Nanobody binding to a bacterial four helix bundle protein

The nanobody covered a helical surface of the target, a bacterial four helix bundle protein, where leucines and alanines lay among charged side chains. All structures and binding effects described here were predicted by computation, and none was measured.

Target sequence: MRDKPHTKGVNLPFRFEGLEIWQRAREFSAKIHDMTTKFPRQELYALTDQINRASDAVALLIAEGSGLQTDALFSHRLGLAVGEVFEVVSGSFLAHDRKYITAEQQAEIYEWGDALARKINAFRKTLK

Starting nanobody sequence: QVQLQESGGGSVQAGGSLRLSCVASGSSSTFFLMDWYRQAPGKQRELVAGILDHGRPAYGDFVKGRFTISRDNAKNTVYLQMDSLKPEDTAVYYCAALEVLPGSLLESYWGHGTQVTVSS

Predicted starting complex, target first:
């Protein structure tokens, strides 16, 4: 259990900082943003925006959900987060179809998204 | 500044339908997430449904396909279509919105609620 708030100069971590699913979502978002920097400018407000927004939403929903008062509310946010993971994966197929990424890159996104969604759902099952 | 106003509540008999609306004013930006909550007397507030800015919805388990959430971003409005209503749906229904502000700050807003009463 953490010490009482008399710790000089020490910032106590938010609950979500200790969650593996949040750390994985951060990494997922960073990788997606890096990948989309190579998309043509014509996609800036189309596919690039859609994929980047969805990837960011995963981490944001986990963080916000972890601060809610009940496990049921947290679980609801995690359900939304899984949907956003699926949107990123779906977008990676479109990106591959349009030749913006290689088959290897698309397979990597698929693998990361599948693993992340499974971890979120497994964590979700621990909530009442 | 930001204000949420619910409407569409009222009394219906079991099996009936109601459509709730919530209009947000005081912000020109699209809200990241809009929710409906409900609270019956003596019970904890519970999430009914939520919908992200791009339209992905999620529902509380008790909904079981009876309710549909939707939103109109141009009007800053969220809707809850409630079908096959049961007496246990009787509650005050609250609208809530989550805004992402500059610096990735999250700000939440709540409406004052609208009464839904379902009689047998």
């Amino acid at each position: 259990m953490r010490d009482k708030p008399h710790t000089k100069g020490v910032n106590l971590p938010f609950r979500f900082e200790g969650l593996e699913i949040w750390q994985r979502a951060r990494e997922f978002s960073a990788k997606i943003h890096d990948m989309t920097t190579k998309f043509p400018r014509q996609e800036l407000y189309a596919l690039t925006d859609q994929i980047n927004r969805a990837s960011d939403a995963v981490a944001l929903l986990i963080a916000e959900g972890s601060g809610l008062q009940t496990d049921a509310l947290f679980s609801h946010r995690l359900g939304l987060a899984v949907g956003e993971v699926f949107e990123v994966v779906s977008g990676s197929f479109l990106a591959h179809d349009r030749k913006y990424i290689t088959a290897e890159q698309q397979a990597e996104i698929y693998e990361w998204g599948d693993a992340l969604a499974r971890k979120i759902n497994a964590f979700r099952k621990t909530l009442k | 500044q930001v204000q949420l106003q619910e409407s569409g509540g009222g009394s219906v008999q079991a099996g009936g339908s109601l459509r709730l609306s919530c209009v947000a004013s005081g912000s020109s930006s699209t809200f990241f997430l809009m929710d409906w909550y409900r609270q019956a007397p003596g019970k904890q507030r519970e999430l009914v449904a939520g919908i992200l800015d791009h339209g992905r919805p999620a529902y509380g388990d008790f909904v079981k396909g009876r309710f549909t959430i939707s939103r109109d971003n141009a009007k800053n409005t969220v809707y809850l279509q409630m079908d096959s209503l049961k007496p246990e749906d009787t509650a005050v229904y609250y609208c809530a919105a989550l805004e992402v502000l500059p610096g990735s700050l999250l700000e939440s807003y709540w409406g004052h609620g609208t009464q839904v009463t379902v009689s047998s």

Residues are numbered sequentially along each chain, not by an antibody scheme. The starting binder met target A57, L60, L61 and R77 through CDR1, target E64 through CDR3, and target L73 and H76 through framework residue L47. CDR2 ran across target L61, H76, L80, G83, E84 and E87. Every edit was made in the binder and compared with the current lead, the best design up to that point.

Design 1. After H54N, the binder was predicted to bind more loosely. The CDR2 histidine had hydrogen-bonded to target E84 and rested against it. Asparagine can also donate hydrogen bonds, but the variant could not be placed reliably on the target, so its contacts were unknown.

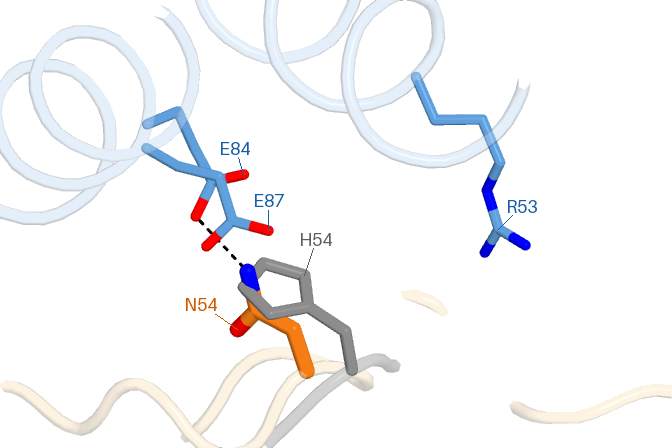
H54N near target R53, E84 and E87, with the old side chain in gray, the new one in orange and target residues in blue. The close-ups each come from a single predicted structure, whose polar contacts are dashed; the text counts only contacts that most of the models share.

Design 2. The L52Y variant showed poorer predicted binding. This CDR2 leucine had nestled against target L61, L80 and E84. The variant's position was uncertain, but a larger ring with a polar tip may have fitted badly between the target's leucines.

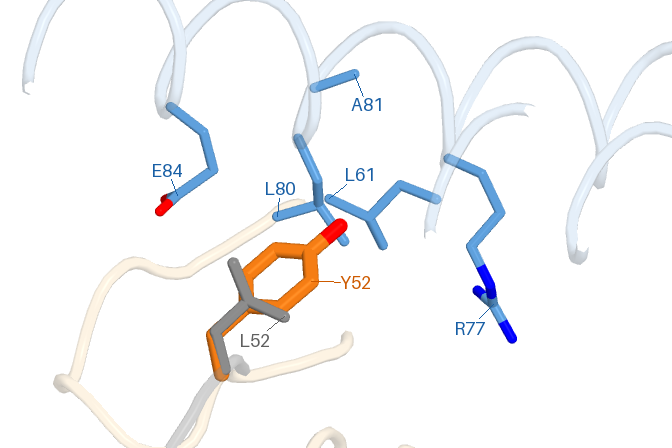
L52Y laid onto the earlier design's pose, with target L61, R77, L80, A81 and E84.

Design 3. The binder with H54G was expected to bind about as avidly as the current lead. Glycine gave up the hydrogen bond and packing with target E84 and made no lasting contact of its own. The histidine therefore seemed dispensable, and losing it could not alone explain the asparagine result.

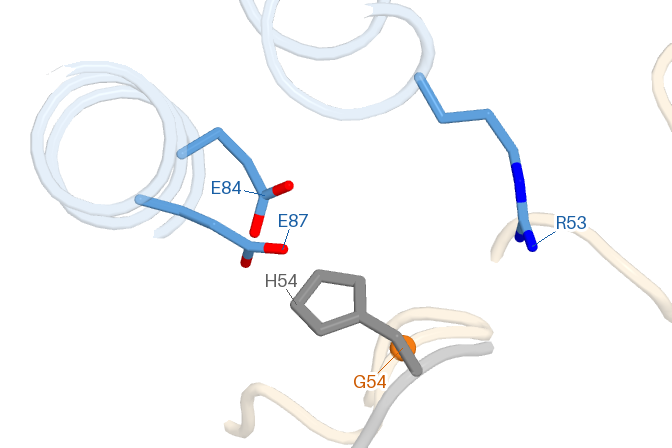
H54G with target R53, E84 and E87.

Design 4. After D35Q, the modelled binding was looser. The CDR1 aspartate had formed a salt bridge with target R77. No dependable model of the complex emerged, but neutral glutamine could not have supplied that charge pairing, which probably accounted for the decline.

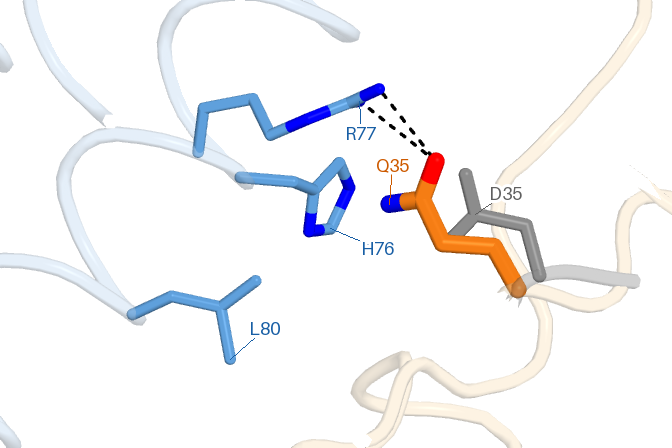
D35Q with target H76, R77 and L80.

Design 5. The Y59N variant showed weaker computed binding. The CDR2 tyrosine had only grazed target H76, and the variant's placement was uncertain. So slight a contact did not explain the loss; the ring may have supported the nanobody's own structure.

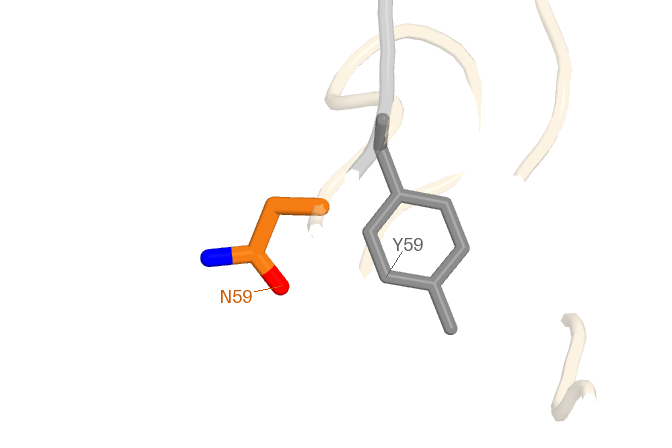
Y59N, with no target residue close enough to be drawn.

Design 6. With L106I, the binder was expected to hold the target less avidly than the current lead. The CDR3 leucine had lain against target E64, and the variant had no reliable binding position. Isoleucine is equally large but branches nearer the backbone, so shape may have mattered.

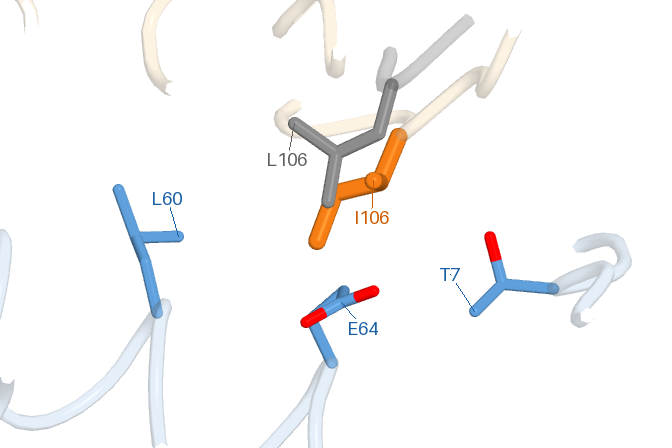
L106I with target T7, L60 and E64.

Design 7. After G50T, the binder was predicted to bind tighter. The CDR2 glycine had scarcely reached target H76, whereas threonine hydrogen-bonded to target H76 and R77 and packed against H76 and L80. Its hydroxyl and methyl groups appeared to suit this partly polar, partly greasy gap, although binder H54 stopped packing against target E84. G50T was carried forward in the new lead.

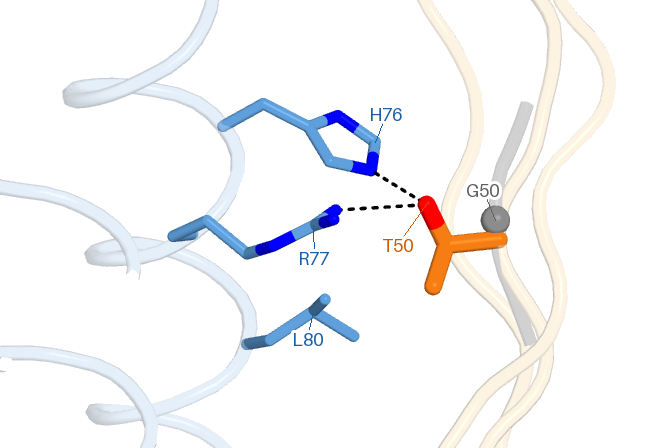
G50T with target H76, R77 and L80.

Design 8. The L33F variant showed far poorer predicted binding. The CDR1 leucine had leaned on target R77, which also engaged binder D35 and T50. The variant could not be positioned with confidence, but a rigid phenyl ring may have crowded this cluster.

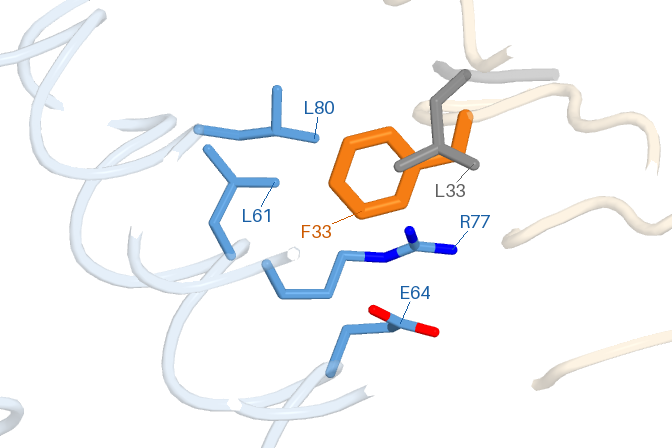
L33F with target L61, E64, R77 and L80.

Design 9. The binder with L98R was expected to bind much less avidly than the current lead. The CDR3 leucine had packed against target E64. Arginine could in principle pair with that glutamate, yet no trustworthy arrangement emerged. Its length, or its charge near target R77, may have been the obstacle.

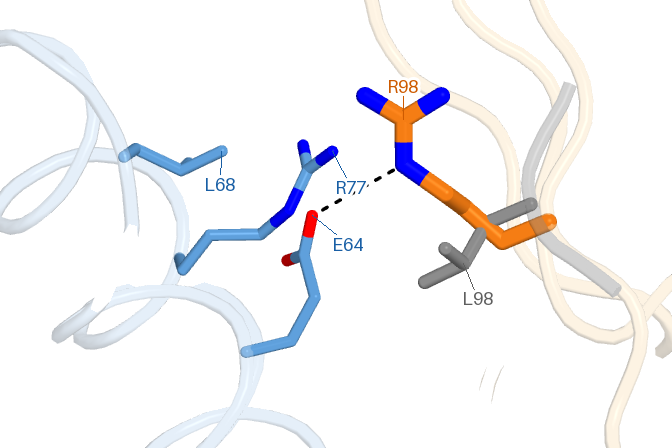
L98R with target E64, L68 and R77.

Design 10. After R56E, the computed binding was far looser. The CDR2 arginine had lain over target G83 and formed salt bridges with target E84 and E87. The new contacts could not be established, but reversing the charge presumably turned attraction into repulsion.

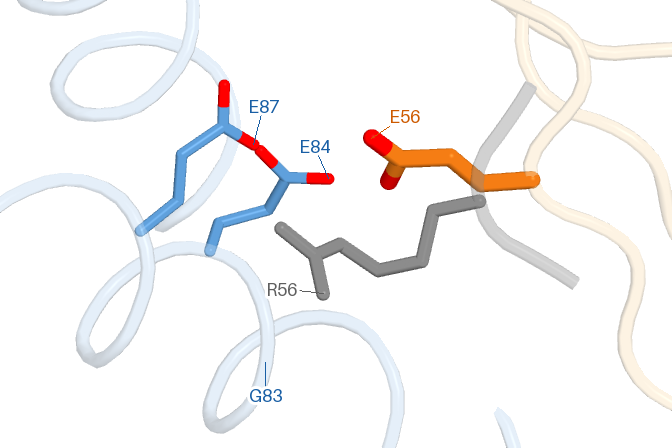
R56E with target G83, E84 and E87.

Design 11. The H54K variant showed essentially unchanged predicted binding. Lysine replaced the hydrogen bond to target E84 with salt bridges to target E84 and E87. Meanwhile binder L52 lost its packing against target L80 and E84, which may have offset the gain. The lead kept its histidine.

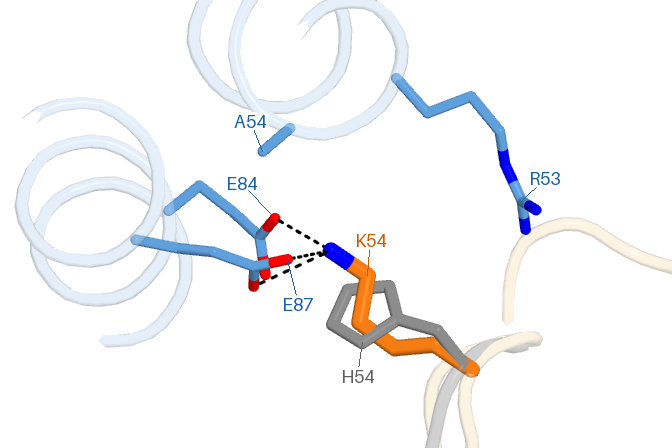
H54K with target R53, A54, E84 and E87.

Design 12. The binder with R56Q was expected to bind less avidly than the current lead. Glutamine made no persistent contact, giving up arginine's packing on target G83 and its salt bridges to E84 and E87. Binder H54 regained its packing on target E84, but binder A58 lost its contact with target L80. Neutralizing position 56 cost less than reversing its charge, consistent with a preference for a positive side chain.

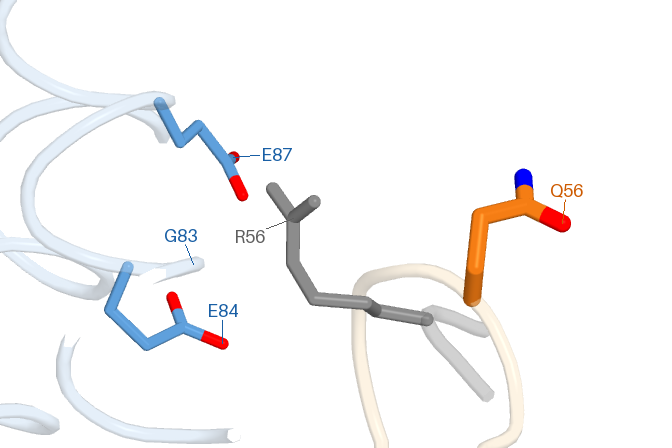
R56Q with target G83, E84 and E87.

Design 13. After A58W, the binder was predicted to bind more loosely. The small CDR2 alanine had sat against target L80. The variant's placement was doubtful, but there was probably too little room for tryptophan so close to the helix.

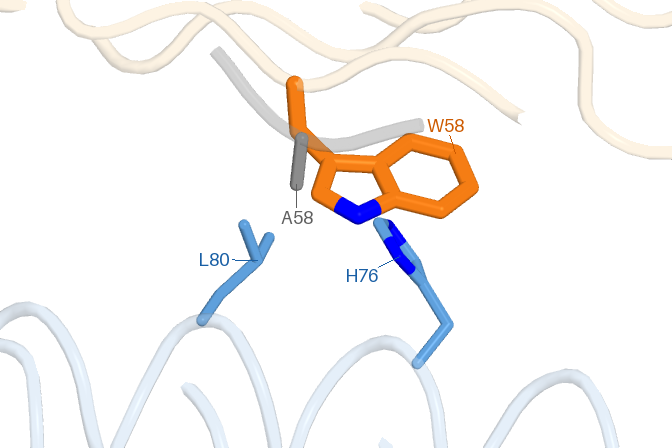
A58W with target H76 and L80.

Design 14. The H54R variant showed better predicted binding. Where histidine had hydrogen-bonded to target E84, arginine formed salt bridges with E84 and E87 and packed against target R53 and A54, despite the like charge on R53. Lysine had reached the same glutamates without a gain, so arginine's extra packing, with binder L52 undisturbed, may have made the difference. H54R joined G50T in the lead.

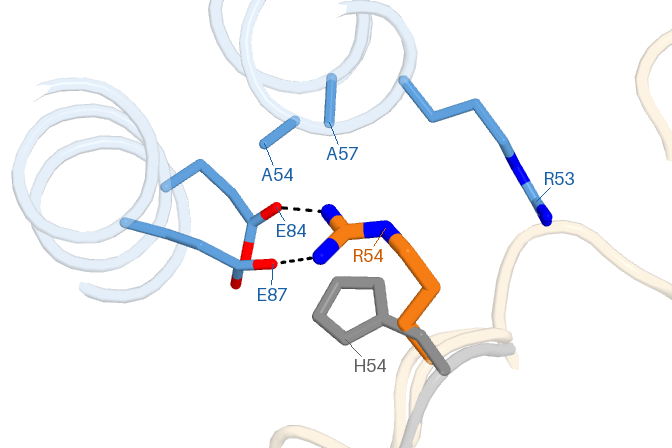
H54R with target R53, A54, A57, E84 and E87.

Design 15. The binder with P57A was expected to bind more avidly than the current lead. Proline and alanine at this CDR2 position both merely brushed target L80, so the contacts did not explain the gain. Removing proline's backbone constraint may have let the loop settle better. P57A was carried forward.

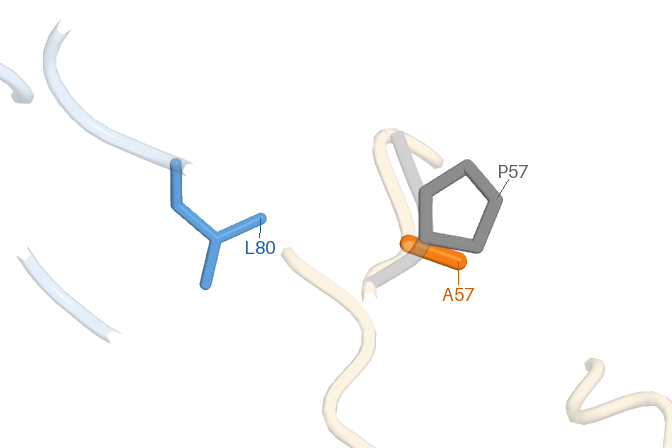
P57A with target L80.

Design 16. After R54S, the modelled binding was looser. Serine made only glancing contact with target E84, losing arginine's salt bridges to E84 and E87 and its packing on target R53 and A54. Those losses apparently outweighed any relief of repulsion from R53, and the lead kept arginine.

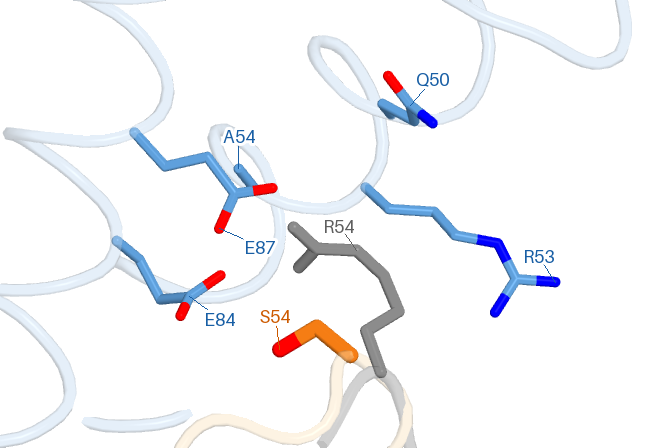
R54S with target Q50, R53, A54, E84 and E87.

The best design overall was design 15, carrying G50T, H54R and P57A. It was predicted to bind far better than the starting nanobody, and its interface was modelled with confidence.

Final nanobody sequence: QVQLQESGGGSVQAGGSLRLSCVASGSSSTFFLMDWYRQAPGKQRELVATILDRGRAAYGDFVKGRFTISRDNAKNTVYLQMDSLKPEDTAVYYCAALEVLPGSLLESYWGHGTQVTVSS

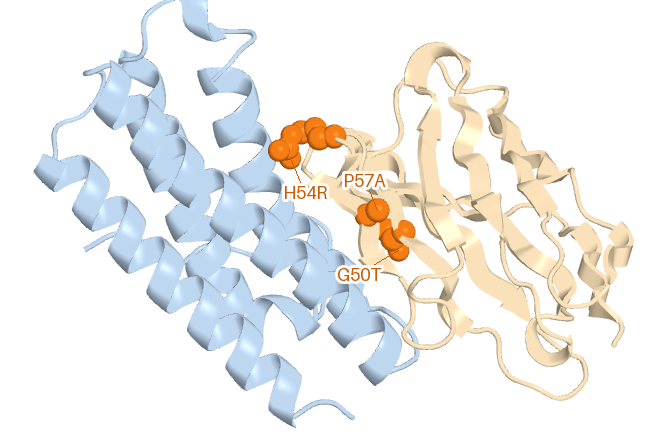
The whole final complex, with the target in pale blue, the binder in pale orange and side chains that differ from the start as orange spheres.

The predictions favored a binder that answered the target's charges: arginines at binder 54 and 56 facing target E84 and E87, and aspartate at 35 facing target R77. They also favored threonine at 50, a small side chain able both to hydrogen-bond and to pack among target H76, R77 and L80, and alanine over proline at 57. Close packing came from binder L33 on target R77, L52 on L61 and L80, A58 on L80, and L98 and L106 on E64. Binder F32 on target A57, L60 and L61, binder L47 on target L73 and H76, and a salt bridge from binder D53 to target R53 completed the final interface, though none of these positions was varied.

The predictions argued against larger aromatic side chains at binder 33, 52 and 58, arginine at 98, isoleucine at 106, and asparagine at 54 or 59. They also disfavored removing the charge at 35 or 56, shortening arginine 54 to serine, and placing a negative charge at 56 beside the target's glutamates.